# Reshaping a nanobody against an RNA polymerase alpha domain protein

The target was an RNA polymerase alpha subunit C-terminal domain-containing protein from Candidatus Ryanbacteria.

Target sequence: MSYEKYILRLILEIPLSEFDGDMRMPTRLETSMRVANVHTLREIFTQYQNQAALLSATQVGKKTVRDFVAILMELEKRHGVRFDWLEHPKT

Starting nanobody, numbered sequentially along the chain: QVQLQESGGGLVQAGGSLRLSCAASGSSFRISIMGWYRQAPGKLRELVAAINLFGSTAYADSVKGRFTISRDNAKNTVYLQMNSLKAEDTAVYYCNARDTRRSGGAQYWGQGTQVTVSS

Predicted complex (target, then binder):
Amino acid sequence: MSYEKYILRLILEIPLSEFDGDMRMPTRLETSMRVANVHTLREIFTQYQNQAALLSATQVGKKTVRDFVAILMELEKRHGVRFDWLEHPKT
Amino acid sequence: QVQLQESGGGLVQAGGSLRLSCAASGSSFRISIMGWYRQAPGKLRELVAAINLFGSTAYADSVKGRFTISRDNAKNTVYLQMNSLKAEDTAVYYCNARDTRRSGGAQYWGQGTQVTVSS
């Protein structure tokens, strides 16, 4: 399977606040990241190397991380991209 | 539902220039990513250039330095300035739009516009 690497780079630069509707980021995540001056997916992945690290952010609990992961998985499906930050099943 | 209307294709001599336009209509929301793909006969469709809401761009290596993508967010319109055209740029060029907000059919495609570069 060939992933859209160029599209991924553009998605990584979209501000978190621009994801909307059923793809809107969890409110607690947006609030926590705004306070930390983190505004894009690229910045989240740079500052928080995995899900456990993201759990350490202020106001971010297990539900917030689970909801965030679900949004990332949906972006993968819709756009043919793959986030290295997510753990994927072996094929 | 989003409809994409392309314009600007045609016949041009090698070394010449063309400007493609693609306007998105049928939506009150801003399109997250817009761009251009192309397909020559007997080849797979390939990305040419794409741009997000904030002006970050991506280009295929074969067009870097020759093509420039830009967008007008108020009009939901993307432009491709194609300079120093070569015979290998001959293809059908398709506008593409991606919406980060909608479930399912998150991508939209234009009907394509022919670009033919003659020597």

Every structure and binding effect here came from computation, and none was measured.

## 1. F54L+T100R+G104H

With F54L+T100R+G104H, predicted binding suffered, and the starting design remained the running best. In CDR2, F54 had lain against target P15 and E18, whereas leucine kept only P15. In CDR3, R100 traded threonine's packing on target I14 for a salt bridge to E18 and hydrogen bonds to E18 and R78. H104 made no lasting contact. The binder's I33 also lost target I14, and its Y37 and R98 lost target E4. The new polar contacts may not have repaid these losses.

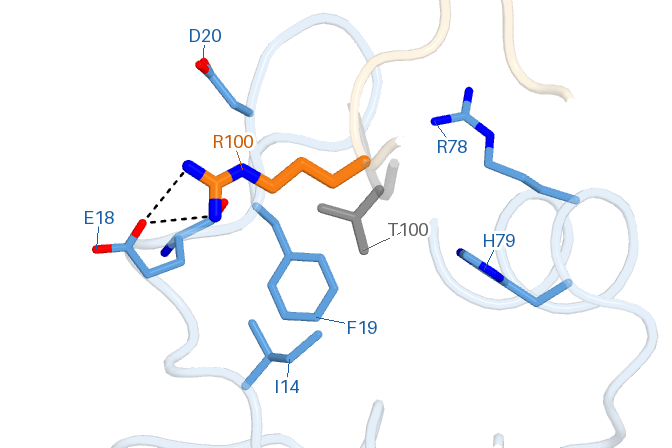
T100R near target I14, E18 and R78, with the old side chain gray, the new one orange and target residues blue. Here and below, any dashes link polar atoms that lie close in one sampled model; the text counts only contacts that most of the models share.

## 2. F54R+S56T+G105E

For the F54R+S56T+G105E mutant, the interface was predicted to bind better, making it the running best. In CDR2, S56 had only grazed target L10 and E13, but threonine packed against L10, plausibly through its extra methyl group. R54 kept target P15 and gave up E18, while position 105 in CDR3 still had no steady partner. The binder's R30 lost its salt bridge to target E18. No swap could be credited alone.

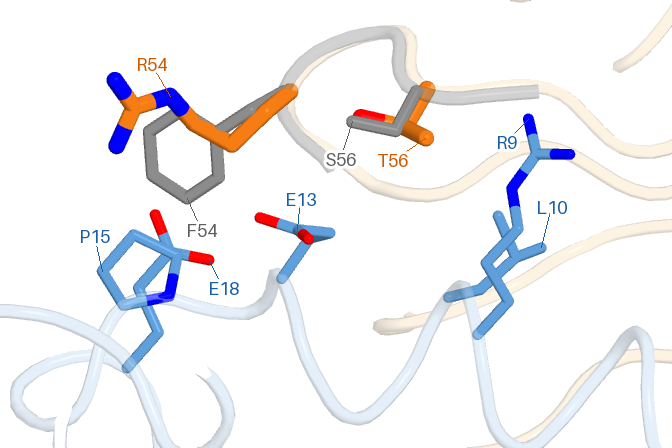
F54R and S56T near target L10, E13, P15 and E18.

## 3. I33L+T57G+S103A

The takeaway for I33L+T57G+S103A was that predicted binding deteriorated sharply, so it was dropped. No reliable pose emerged from which to read new contacts. Previously, I33 in CDR1 had rested on target I7 and L10, T57 in CDR2 had hydrogen-bonded through its backbone to target R9, and S103 in CDR3 had brushed target D22. Leucine's different branching or glycine's flexibility could have spoiled the fit.

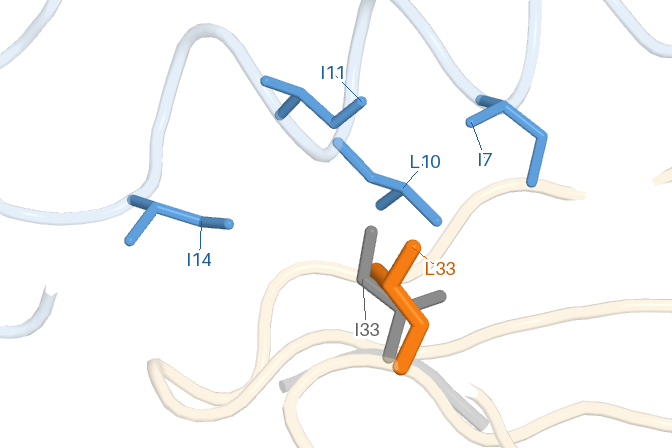
I33L near target I7, L10, I11 and I14.

## 4. T100Y

In terms of predicted binding, T100Y was a large step backward from the running best. Threonine had packed on target F19, while tyrosine lay against I11, L75 and H79. The binder's R98 stopped packing on target H79, and its Q107 lost a hydrogen bond to the backbone of target R78. The bulky ring probably crowded its neighbors, and the swap was discarded.

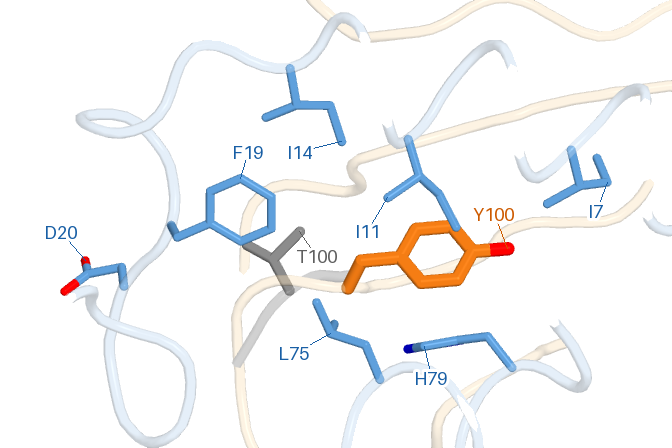
T100Y near target I11, F19, L75 and H79.

## 5. A106V

On the matter of A106V, modelled binding suffered, and alanine stayed. Both side chains packed against target R78 from CDR3, but with valine the neighboring Q107 lost its hydrogen bond to that residue's backbone. The branched side chain may have nudged the loop, suggesting little spare room here.

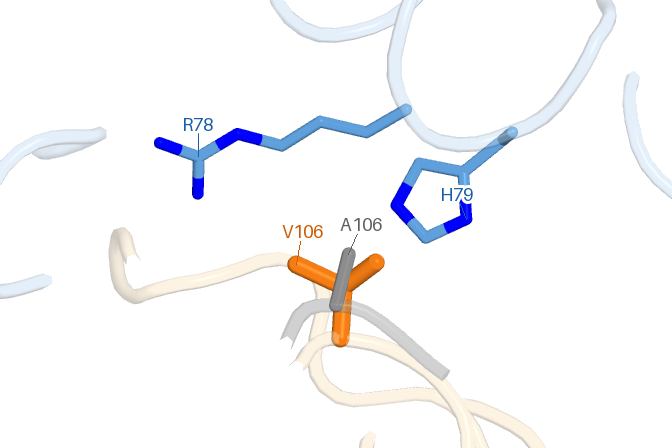
A106V near target R78 and H79.

## 6. L53R+A58E

The L53R+A58E mutant was predicted to bind better and became the running best. In CDR2, glutamate preserved alanine's packing on target Y6 and L10 and added packing and a salt bridge with R9. An acid suited that basic neighbor, making E58 the likelier contributor, since R53 skimmed target E18 just as leucine had. Elsewhere, the binder's R30 regained target E18, while its Y37 and R98 let go of target E4.

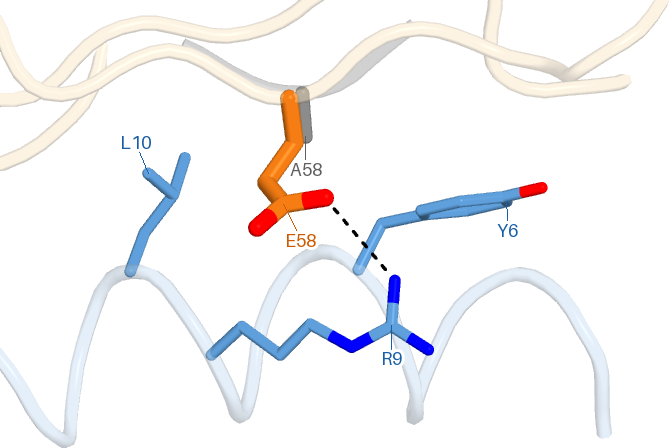
A58E near target Y6, R9 and L10.

## 7. I33V+D99N+G104A

For I33V+D99N+G104A, the takeaway was a steep fall in predicted binding, and the running best stood. The mutant could not be placed with confidence. I33 had packed on target L10 and I14, while the backbones of D99 and G104 in CDR3 had hydrogen-bonded to target H79 and R78, respectively. Shortening I33 may have weakened the hydrophobic fit, though the cause was not isolated.

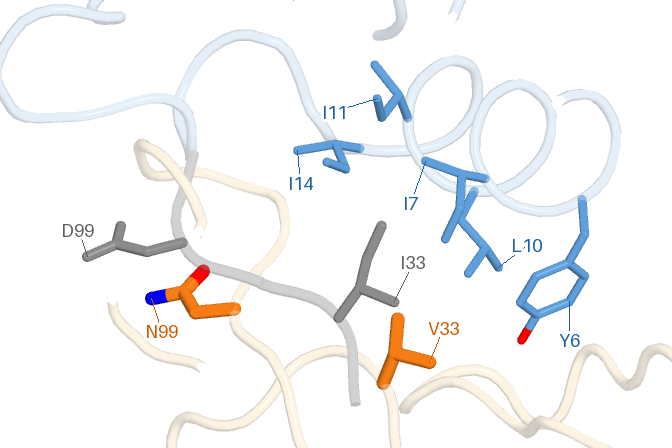
I33V and D99N, with target I7, L10, I11 and I14.

## 8. N52V+Y59W

In predicted binding, N52V+Y59W was neither a gain nor a loss, and it was not kept. In CDR2, valine replaced asparagine's hydrogen bond to the backbone of target L10 with packing on that residue, perhaps an even trade. W59 stayed at the fringe of target Y6, like tyrosine before it. The binder also lost T56's packing on target L10 and R30's salt bridge to target E18.

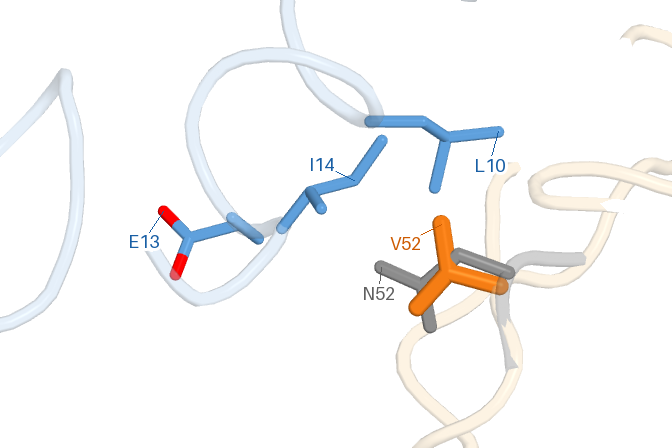
N52V near target L10, E13 and I14.

## 9. N52D+R54Q

With N52D+R54Q, predicted binding suffered badly, leaving the running best unchanged. No trustworthy pose was found. N52 had hydrogen-bonded to the backbone of target L10, and R54 had packed on target P15. Since valine had been tolerated at 52, losing that bond seemed an insufficient explanation. Both swaps made CDR2 more negative near target E13 and E18, so repulsion was a possibility.

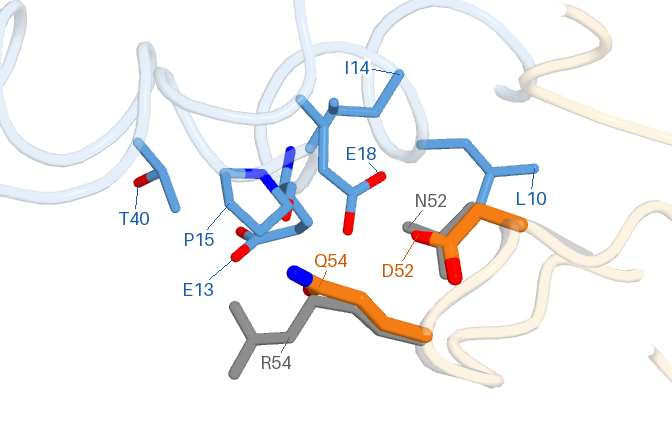
N52D and R54Q, overlaid on the earlier design's pose, near target L10, E13, P15 and E18.

## 10. Y59D+R98E+Q107F

The Y59D+R98E+Q107F mutant was predicted to bind far worse and was set aside, having no dependable pose. Y59 had scarcely met target Y6, and Q107 had no steady partner. R98 in CDR3, however, had packed on target I7 and H79 and hydrogen-bonded to H79. Replacing it with a shorter, oppositely charged side chain was the most obvious suspect.

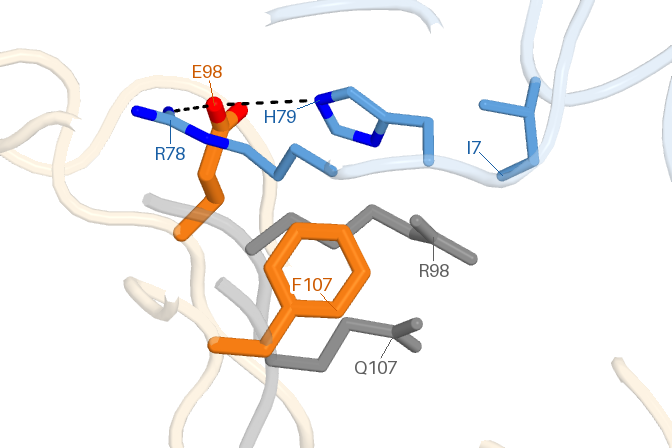
R98E and Q107F near target I7, R78 and H79.

## 11. I51V+G104S+Q107I

The takeaway for I51V+G104S+Q107I was that predicted binding held steady, so the running best was retained. Position 51 in CDR2 stayed marginal to target L10. S104 lost glycine's backbone hydrogen bond to target R78, while I107 found new packing on target H79. Framework Y37 and L47 gained contacts with target E4 and I7, but the binder's R30, N52 and T100 each lost one. The changes apparently balanced.

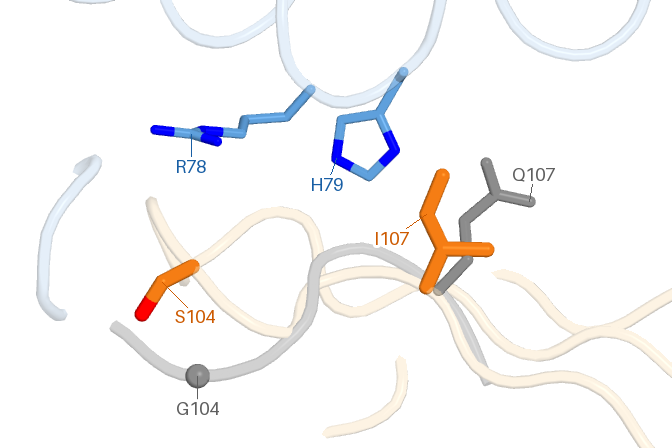
Q107I and G104S near target R78 and H79.

## 12. R54Y+G104R+A106V

In terms of computed binding, R54Y+G104R+A106V fell far behind the running best and was dropped. Y54 kept target P15 and added packing and a hydrogen bond with E18, but the binder's R30 lost target E18 and D20. R104 gave up glycine's backbone bond to target R78, perhaps because two arginines made poor neighbors. V106 still packed on R78, though this swap had already been unfavorable alone.

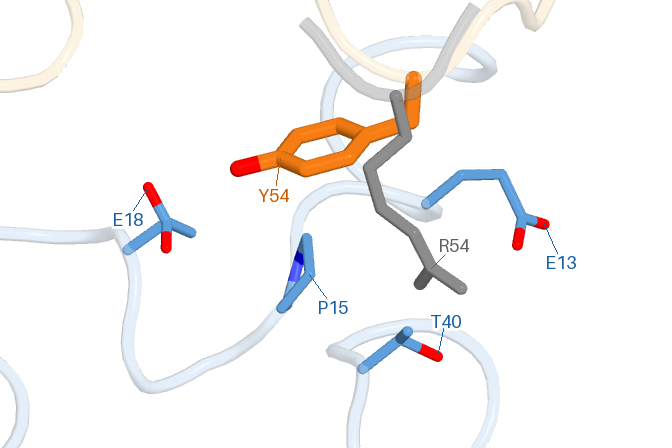
R54Y near target E13, P15 and E18.

## 13. E58A+G104A+A106P

On the matter of E58A+G104A+A106P, predicted binding suffered, and none of the swaps was kept. A58 still packed on target Y6 and L10 but lost R9, consistent with the salt bridge being useful. P106 kept alanine's packing on target R78, yet the binder's A104 and R101 lost backbone bonds to R78, and its R102 lost one to target D22. Proline's rigidity may therefore have contributed by distorting CDR3.

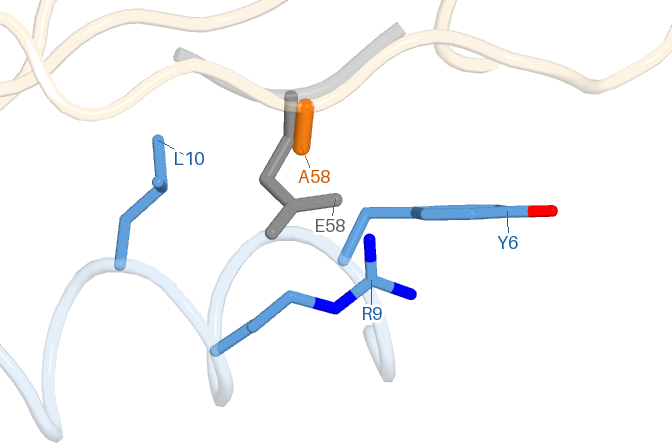
E58A near target Y6, R9 and L10.

## 14. D99S

For the D99S mutant, the interface was predicted to bind better, and it became the running best. The backbone hydrogen bond from position 99 to target H79 was unchanged. Further along CDR3, R101 gained a hydrogen bond to the backbone of target D20 and packing on G21, while S103 bonded to target D22. The binder's R30 lost its salt bridge to target E18. Serine probably acted indirectly, letting CDR3 settle against this acidic target loop.

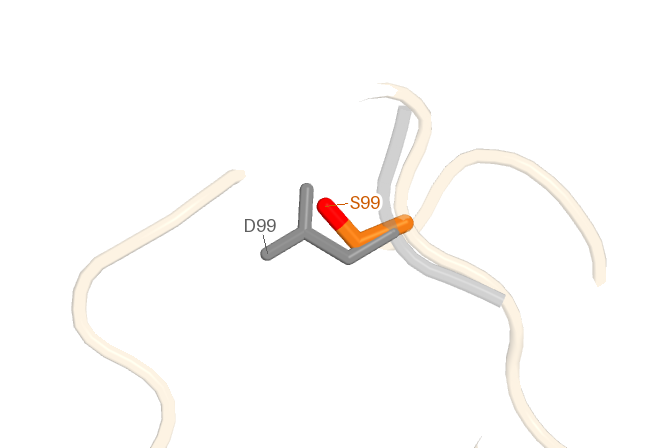
D99S, with no target residue close enough to be drawn.

## 15. R98Y

The takeaway for R98Y was a severe deterioration in predicted binding, so arginine stayed. Tyrosine still packed on target I7 and H79 but lost the hydrogen bond to H79. The binder's N52 and R101 also lost bonds to the target backbone, despite new contacts from its I33 and E105. Packing alone seemed insufficient at 98, where arginine offered reach, positive charge and hydrogen-bond donors together.

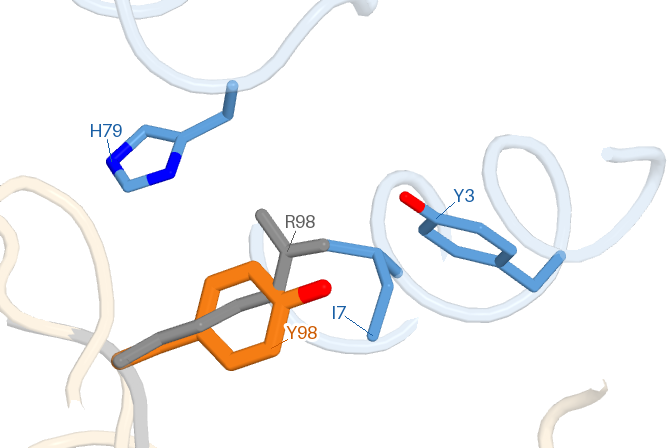
R98Y near target Y3, I7 and H79.

## 16. G104A

In predicted binding, G104A was neither better nor worse than the running best, and it was not adopted. Alanine preserved the hydrogen bond to target R78, which used the binder's backbone and apparently tolerated an added methyl group. This suggested that the accompanying swaps had been responsible in mutants 7 and 13.

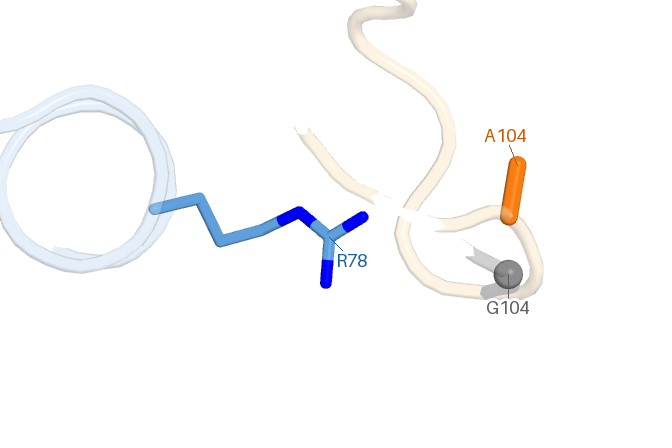
G104A beside target R78.

## 17. R30K+T100L+G104A

With R30K+T100L+G104A, predicted binding improved, giving a new running best. In CDR1, K30 made no steady contact, abandoning arginine's bonds to target E18 and D20. L100 exchanged threonine's packing on target F19 and L75 for I14 and F19, and the binder's I33 regained target I14. A104 kept its backbone bond to target R78. Leucine plausibly filled the hydrophobic patch without tyrosine's bulk or arginine's charge, though it was never tested alone.

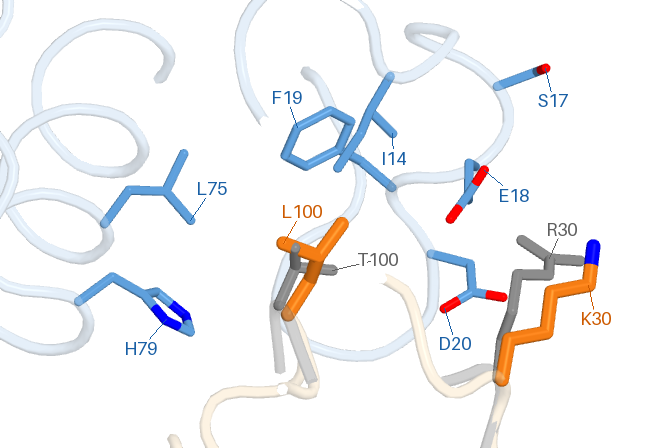
T100L and R30K near target I14, E18, F19, D20 and L75.

## What the target wants from a binder

Mutant 17 was the best design overall, with a confidently modelled interface and far better predicted binding than the start. It carried R30K+L53R+F54R+S56T+A58E+D99S+T100L+G104A+G105E.

Final sequence: QVQLQESGGGLVQAGGSLRLSCAASGSSFKISIMGWYRQAPGKLRELVAAINRRGTTEYADSVKGRFTISRDNAKNTVYLQMNSLKAEDTAVYYCNARSLRRSAEAQYWGQGTQVTVSS

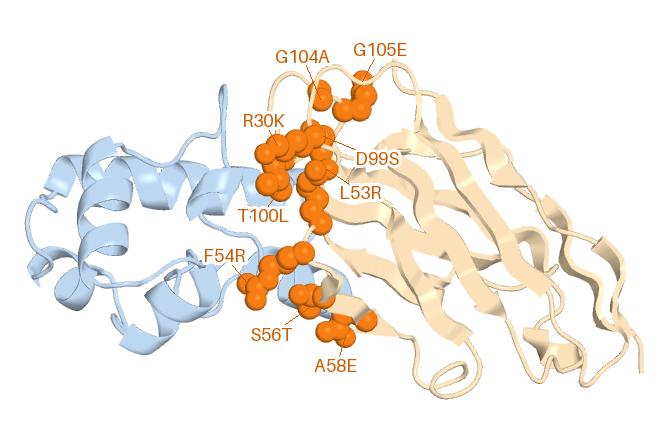
The final complex, with the target pale blue, the binder pale orange and side chains that differ from the start as orange spheres.

The predictions favored aliphatic side chains over the target's hydrophobic patch, with binder I33 on L10 and I14 and binder L100 on I14 and F19. Along the same target helix, they favored threonine at binder position 56 against L10 and glutamate at 58 opposite R9. Arginines at 53 and 54 suited the acidic edge around target E13 and E18. These preferences all rested on combined swaps.

Single swaps gave firmer evidence in CDR3. They favored arginine at 98 against target I7 and H79, serine over aspartate at 99, and alanine over valine at 106 against target R78, with glycine or alanine acceptable at 104. In that arrangement, binder residues 101 to 103 engaged target D20 to M23, and the CDR3 backbone bonded to target R78 and H79.

The predictions argued against tyrosine at binder positions 98 and 100 and extra bulk at 106. More tentatively, they disfavored altering I33, reversing the charge at 98, or making positions 52 and 54 more negative.